The target is a DUF3786 domain-containing protein from Carboxydothermus: MSPFKNALKEFIFYAGRHRIAERTGGKLCGDKIYLKYLGQNIYFDLTRFTFSSLKLDEFDKTLIIRYFYQASGFPPKNRWLSFLDLPEGMHHYQPFIYEALKPLAEKAFLPERLSSLNAVKLAFGSESYQIYPLPRLPLAVIKWDNQKSQVLFDQVCLSYLKTVDLYVLGIKTVNYLTGGI

The starting design is a 66-residue minibinder: MSRRRKAFQLFKLVLGDSDSPESQRKAREVIRDLEEGRVTRRLFRKYMRYVKKNLPEKVPDFERLR

Here is the predicted structure of the unmutated complex.
Amino acid sequence: MSPFKNALKEFIFYAGRHRIAERTGGKLCGDKIYLKYLGQNIYFDLTRFTFSSLKLDEFDKTLIIRYFYQASGFPPKNRWLSFLDLPEGMHHYQPFIYEALKPLAEKAFLPERLSSLNAVKLAFGSESYQIYPLPRLPLAVIKWDNQKSQVLFDQVCLSYLKTVDLYVLGIKTVNYLTGGI
Amino acid sequence: MSRRRKAFQLFKLVLGDSDSPESQRKAREVIRDLEEGRVTRRLFRKYMRYVKKNLPEKVPDFERLR
């Protein structure tokens, strides 16, 4: 059984449709939950268990479903965690350097994509922004210089997603912002 | 979501994941029942009998809905 199908099974067990909308920053309209994900307005159909966008891969779908049933509803804590501060972050750190931090250091941000994530400029490094890849999850993307970068997660992120999904979200966020692959 | 509606979503998932053509056909029936609001005890028993006979390893997932 795929990770996505496993996530759907947990969703069936735990999710209340009205509480999902309340806690996730999504909106319930009929049998659909509308959500802004990586700058794109999408919906999940609660009868068919399908997403509105064909651009979403299995990793996107899995993390969105987990976000739906794990969401705490808590507001940002305004305290930044590095990837290594996440529970068991060391297990994923080497791939995270390669997949997220290296491209983040080397590639320019696309201004329109920053705007789509509600970017607010930060004072870190040579260039940095607070952004919202998901409505309740503030991340920071930081270029310290051309060789060093960082992705930070608001402490609240751990009340919505586990490290394995924040890993995926961080990579996809950097790829989106830098026009990457 | 009601307990019975959760069970129908689980029937859809479990039957749709099976390689059997009959299970796939039943999954499409469950989808139609969900779409038309036919989430009845009679249909629940029909689908549960099928799962108990043909996919007995999936029965524990349905017991978890309690």
């Amino acid at each position: 059984m795929s990770p996505f199908k496993n996530a759907l099974k947990e969703f069936i067990f735990y999710a209340g449709r009205h509480r999902i909308a309340e806690r996730t920053g999504g909106k319930l309209c009929g049998d659909k939950i509308y959500l802004k994900y990586l700058g794109q307005n999408i919906y999940f159909d609660l009868t068919r268990f399908t997403f509105s966008s064909l651009k979403l891969d299995e990793f996107d779908k899995t993390l969105i479903i987990r976000y739906f049933y794990q969401a705490s509803g808590f507001p940002p804590k305004n305290r930044w965690l590095s990837f290594l501060d996440l529970p068991e972050g060391m297990h994923h750190y080497q791939p995270f350097i390669y997949e997220a931090l290296k491209p983040l250091a080397e590639k320019a941000f696309l201004p329109e994509r920053l705007s789509s994530l509600n970017a607010v400029k930060l004072a870190f490094g040579s260039e940095s922004y607070q952004i919202y890849p998901l409505p309740r999850l503030p991340l920071a993307v930081i270029k310290w210089d051309n060789q060093k970068s960082q992705v930070l997660f608001d402490q609240v992120c751990l009340s919505y997603l586990k490290t394995v999904d924040l890993y995926v979200l961080g990579i996809k966020t950097v790829n989106y912002l830098t026009g990457g692959i | 979501m009601s307990r019975r509606r959760k069970a129908f979503q689980l029937f859809k998932l479990v039957l749709g994941d099976s390689d059997s053509p009959e299970s796939q056909r039943k999954a499409r029936e469950v989808i139609r029942d969900l779409e038309e609001g036919r989430v009845t005890r009679r249909l629940f028993r029909k689908y549960m009998r099928y799962v108990k006979k043909n996919l007995p390893e999936k029965v524990p997932d349905f017991e978890r809905l309690r």

The site combines a target helix bearing K5, L8, K9, I12 and F13 with a loop and strand running from L46 to F49. The binder's first helix lays Q9 against target I12 and F49, and L13 against target K5, L8 and K9, while binder R64 and L65 cover target F13. Salt bridges join binder R5, D17, E35 and D61 to target D31, K5, R48 and K9, respectively. All structures and changes in binding described here are computed predictions, not laboratory measurements. Each design is made from the incumbent, the best design so far.

What do V14Y in the first helix and D33L in the second do? Predicted affinity rises. Neither original residue has a steady target contact, but the larger Y14 reaches target M1, while L33 stays out of contact. Binder L10 also shifts from target K9 to I12. The added packing may explain the gain, though neither mutation is tested alone. Both are carried forward.

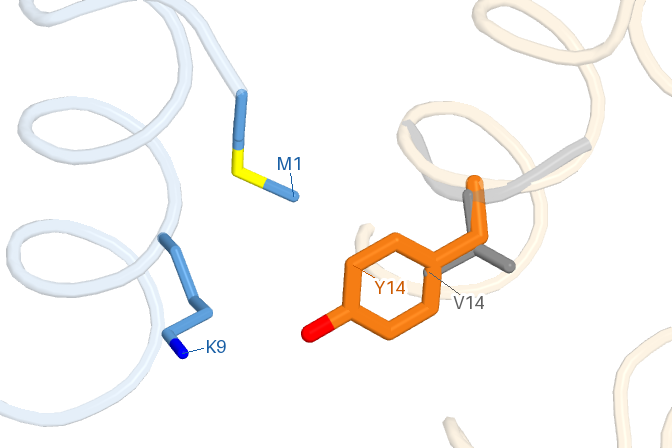
V14Y beside target M1 and K9, with the old side chain gray, the new one orange and target residues blue. Only one of the repeated predictions is pictured each time, with dashes for its possible hydrogen bonds; the discussion ignores those that don't recur across predictions.

How do V51F in the third helix and P56G in the fourth fare? The calculation strongly disfavors them and finds no reliable binding mode. Neither original residue steadily touches the target, so contacts do not explain this. Trading rigid proline for flexible glycine might loosen the fold.

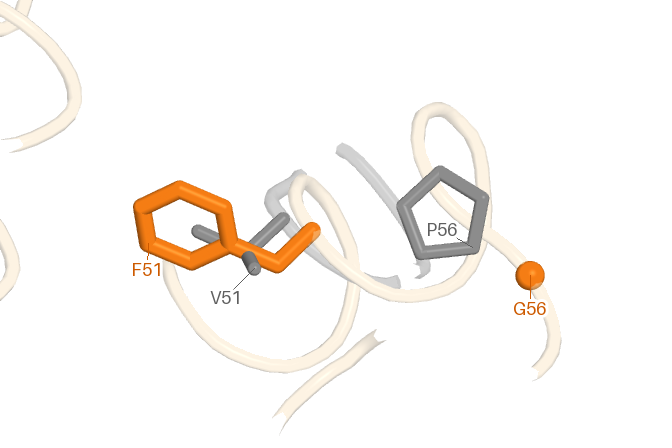
V51F and P56G overlaid on the incumbent's pose, with no target residue near enough to draw.

What follows from K12E and L13R in the first helix? Predicted affinity falls steeply, and the binder's placement becomes uncertain. Binder K12 normally hydrogen-bonds to the backbone of target T47 and R48, which glutamate's side chain cannot do. Arginine replaces a leucine nestled against target K5, L8 and K9, probably bringing like charges together.

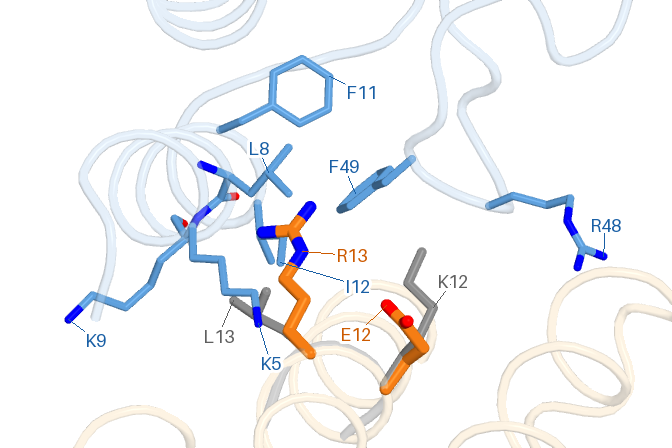
K12E and L13R on the incumbent's pose, near target K5, L8, K9, R48 and F49.

What about Y14T with R64L in the fourth helix? This design underperforms badly in silico, with no dependable pose. Threonine may be too short to reach target M1 as tyrosine does. In the incumbent, R64 rests on target F13 and hydrogen-bonds to target Y14, a bond leucine cannot supply.

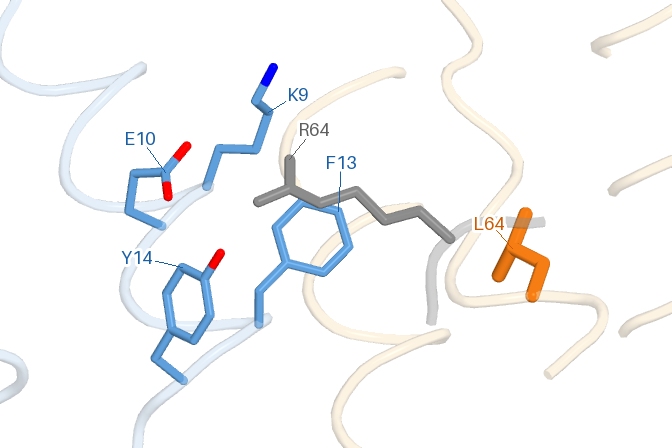
R64L on the incumbent's pose, beside target K9, E10, F13 and Y14.

How does the binder respond to R64N and, in its final loop, L65Y? Predicted affinity is much lower, and no clear complex emerges. Both original residues lie against target F13. A short, polar asparagine and a bulkier tyrosine may fit that ring less well.

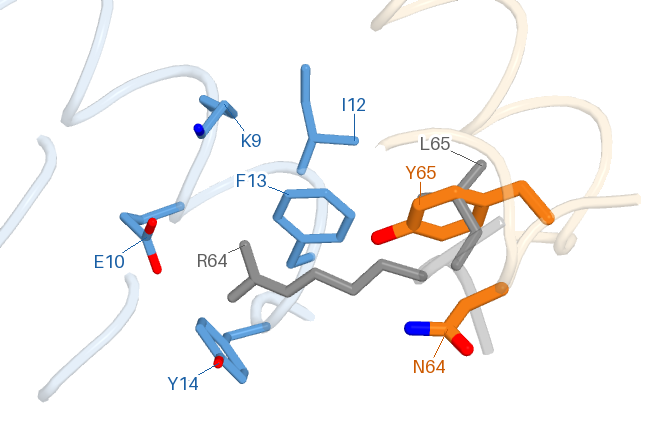
R64N and L65Y on the incumbent's pose, near target I12, F13 and Y14.

What happens with L10E in the first helix and E35M in the second? The pair is heavily disfavored by the calculation, which cannot place the binder reliably. L10E puts a charge where leucine meets the hydrophobic target I12, and E35M removes the charge that pairs with target R48. Either could be costly.

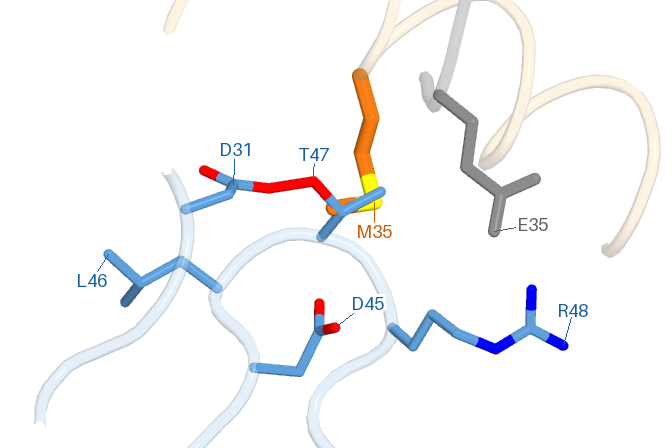
E35M on the incumbent's pose, near target T47 and R48.

Where do R5Q and Q9F in the first helix lead? Predicted affinity drops sharply, leaving the pose in doubt. Glutamine cannot reproduce the salt bridge from binder R5 to target D31. Phenylalanine might suit target I12 and F49, but it lacks the amide with which Q9 bonds to the backbone of target L46 and T47.

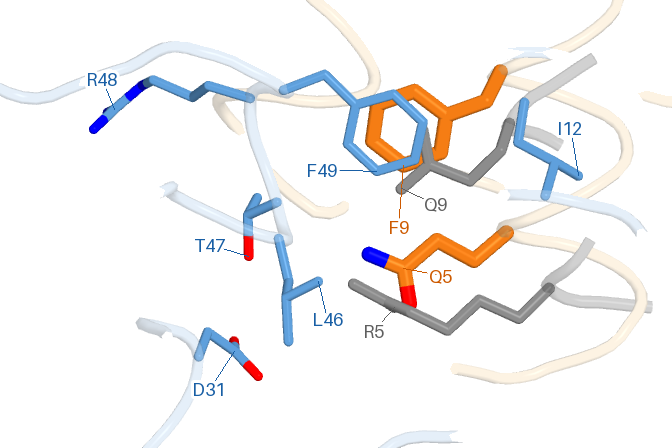
R5Q and Q9F with target I12, D31, L46, T47 and F49.

How does L13Y combine with R64K? The design falls far short of the incumbent in silico and has no trustworthy pose. Tyrosine may crowd the space leucine fills among target K5, L8 and K9. Lysine keeps arginine's charge but lacks its flat head, which may matter beside target F13 and Y14.

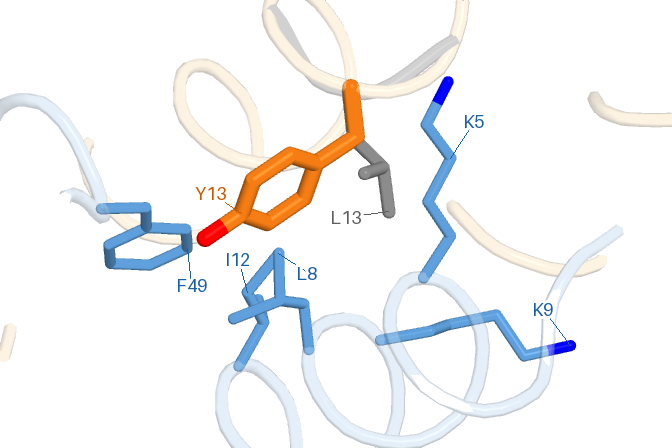
L13Y on the incumbent's pose, among target K5, L8, K9 and I12.

What is the effect of I31T and L34I in the second helix? This design outperforms the incumbent in silico. Position 31 gives up a faint contact with target R48, while I34 settles against target T47, which leucine only grazes. Elsewhere, binder M1 meets target F49, and binder L13 and D17 meet target M1. Binder Q9 and K12 each lose a bond to the target's backbone, and K12 leaves target F49. The new packing plausibly outweighs these losses, and both mutations are kept.

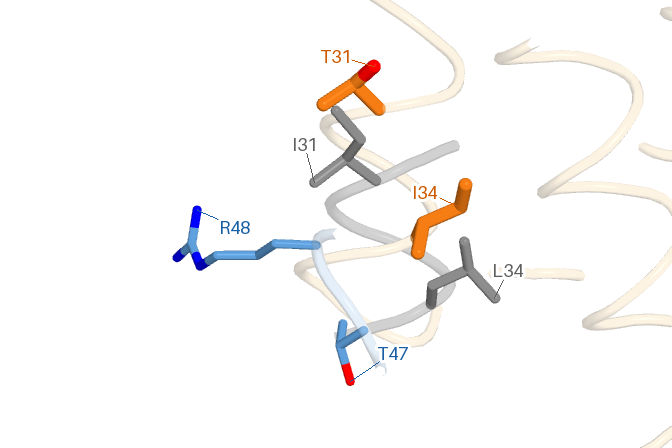
I31T and L34I beside target T47 and R48.

What comes of K6Q in the first helix together with R64L? Predicted affinity is far lower, and the binder is modelled on a different surface. Position 6 leaves target I12 for W144 and D145, while position 64 leaves target F13 and Y14 for L84, Y93 and K148. These contacts apparently make a poor substitute for the original site.

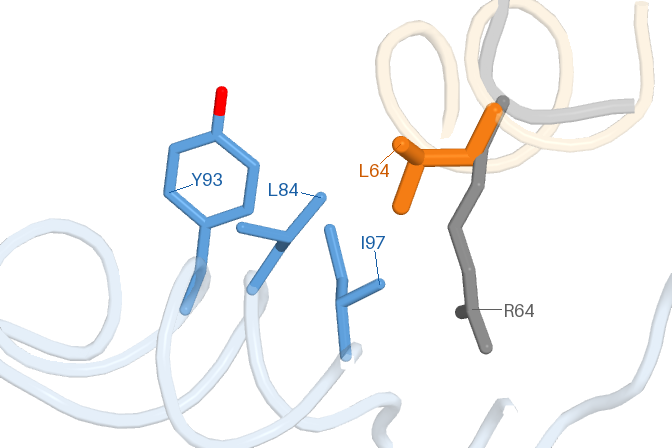
R64L near target L84, Y93 and I97, with the earlier binder laid onto this design's pose.

How do K6I and L10M compare with the incumbent? They are strongly disfavored by the calculation, and the binding mode is unresolved. Both original side chains lean on target I12. Since both replacements are hydrophobic, shape or the lysine's charge may matter beyond simple greasiness.

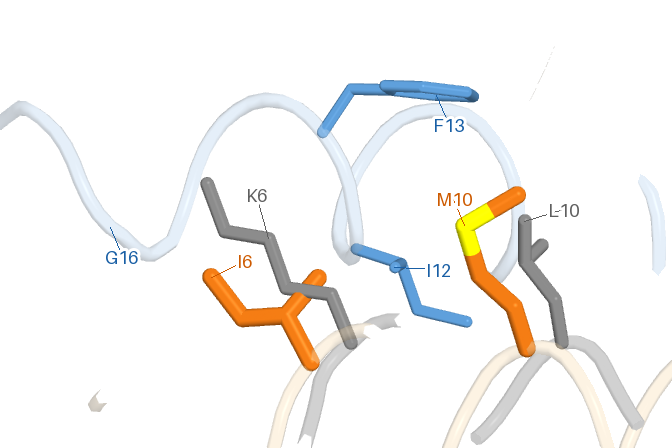
K6I and L10M near target I12, F13 and G16.

What do E35S and, in the fourth helix, E57D bring? Predicted affinity falls. Serine hydrogen-bonds to target R48 in place of glutamate's salt bridge and packing, while position 57 has no steady contact either way. Binder L13 gains target L8, but R64 loses its bond to target Y14. The missing charge pair is a likely cause.

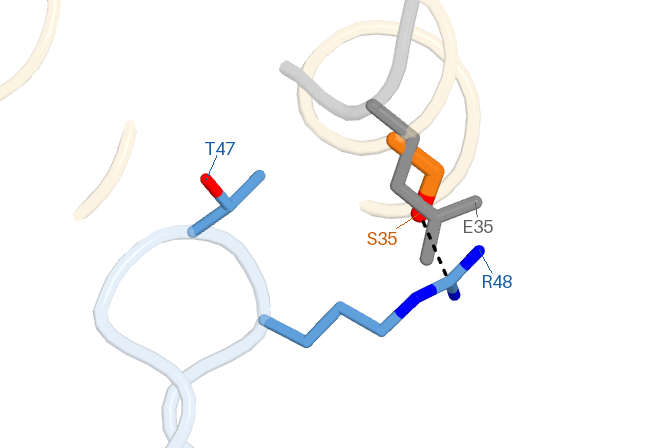
E35S beside target T47 and R48.

And R5H with D61N in the fourth helix? The design underperforms by a wide margin in silico. Histidine rests on target T47, which R5 only brushes in this incumbent, and bonds to the backbone of target L46. Asparagine, however, loses the salt bridge from D61 to target K9 and most of its contact with target F13, which may outweigh those additions.

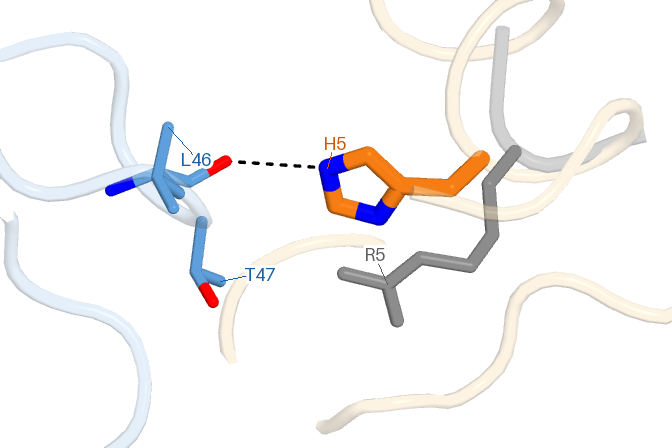
R5H beside target L46 and T47.

What results from I34H and R64Y? Predicted affinity plunges, and the calculation settles on no convincing arrangement. The more polar histidine may not fit target T47 as isoleucine does, and a rigid tyrosine may not follow arginine's path to target F13 and Y14.

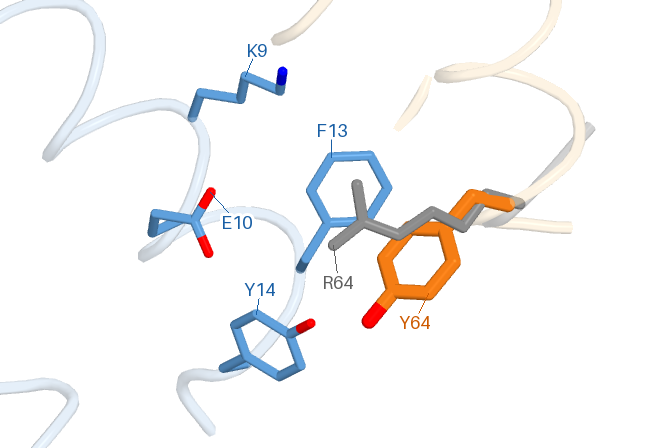
R64Y on the incumbent's pose, near target K9, E10, F13 and Y14.

How do M1F at the binder's tip and D17F in its first helix perform? The calculation disfavors them greatly, and their contacts are uncertain. Binder M1 had been touching target F49, while D17 lay against target M1 and K5. Phenylalanine cannot keep aspartate's salt bridge to K5, and either ring may be too bulky.

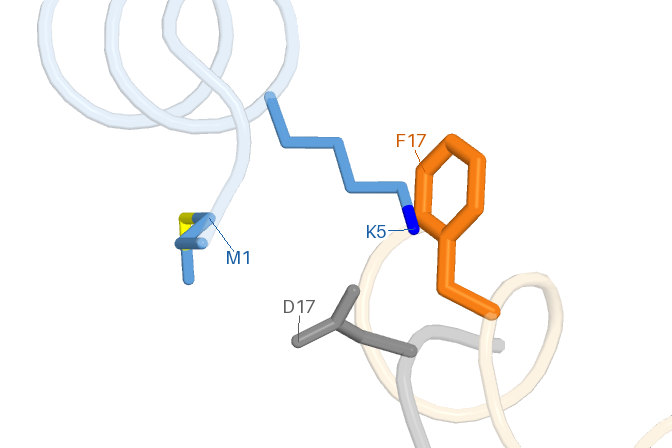
D17F beside target M1 and K5.

What happens when F11M in the first helix accompanies V51F? Predicted affinity is higher, and both mutations join the incumbent. Neither position steadily touches the target before or after, so the effect is probably indirect, perhaps through helix packing. Binder R5 regains its salt bridge to target D31, Q9 its bond to the backbone of target L46, and L13 its contact with target L8, while some packing against target M1 and K5 is lost. V51F is tolerated here, casting suspicion on its earlier partner P56G, although the backgrounds differ.

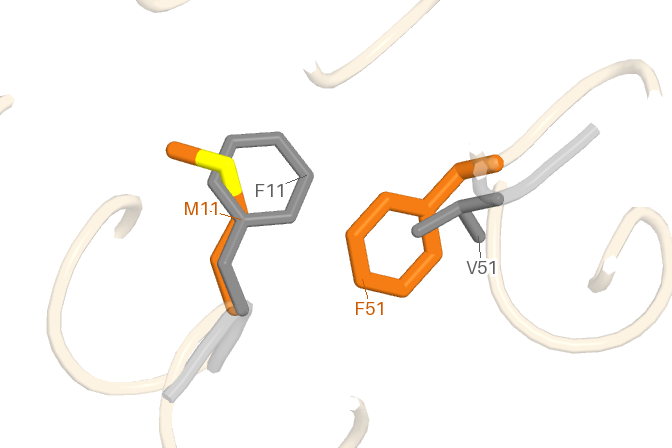
F11M and V51F, with no target residue near enough to draw.

Where do Q9T and E35L leave the design? It underperforms severely in silico, without a credible pose. Threonine is probably too short to reach the backbone of target L46 and T47 as glutamine does, and leucine cannot form a salt bridge with target R48.

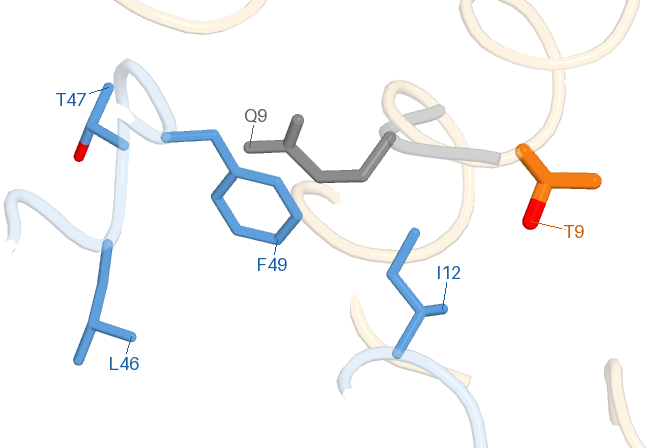
Q9T on the incumbent's pose, near target I12, L46, T47 and F49.

What do K6E and E35D change? Predicted affinity is much lower. Position 6 moves from target I12 to R17, while D35 keeps the salt bridge to target R48. Binder M1, Q9 and D61 lose contacts with target F49, L46 and F13, respectively, suggesting a wider disturbance that the retained charge pair cannot offset.

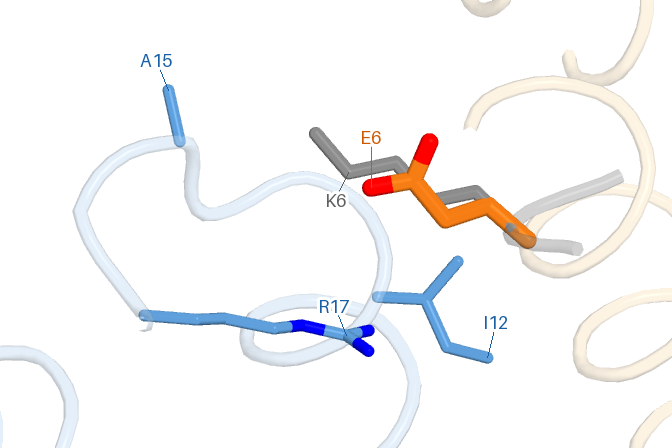
K6E near target I12, A15 and R17.

The best design overall carries F11M, V14Y, I31T, D33L, L34I and V51F, and far outperforms the start in silico, with a confidently predicted interface: MSRRRKAFQLMKLYLGDSDSPESQRKAREVTRLIEEGRVTRRLFRKYMRYFKKNLPEKVPDFERLR

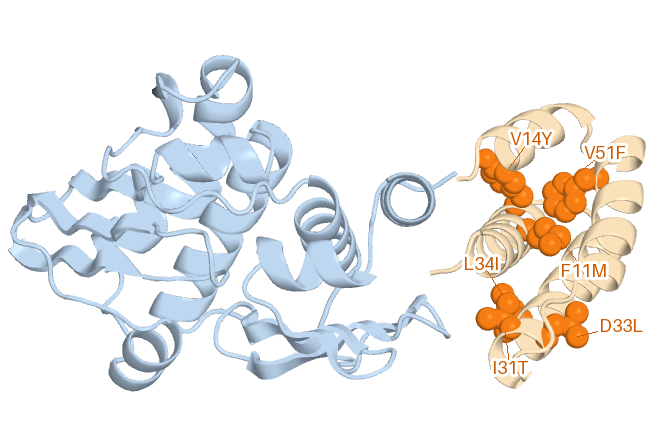
The final complex, with the target pale blue, the binder pale orange and side chains that differ from the start as orange spheres.

The predictions favor a binder whose first helix carries most of the interface. It offers K6 and L10 to target I12, a compact hydrophobic L13 to target K5, L8 and K9, and an aromatic Y14 to target M1 and K9. Its Q9 both packs against target I12 and F49 and hydrogen-bonds to the target's loop backbone. Beyond that helix, the favored design sets a branched I34 against target T47 and covers target F13 with R64 and L65. Around this packing, the calculation prefers complementary charges: binder R5 for target D31, and acidic residues at 17, 35 and 61 for target K5, R48 and K9.

The predictions argue against removing those acids, putting charge at binder positions 10 or 13, or replacing K6, Q9 or R64, while some positions away from the interface, such as 11 and 51, leave room for gains. Because the mutations come in pairs, each single-position preference remains an inference.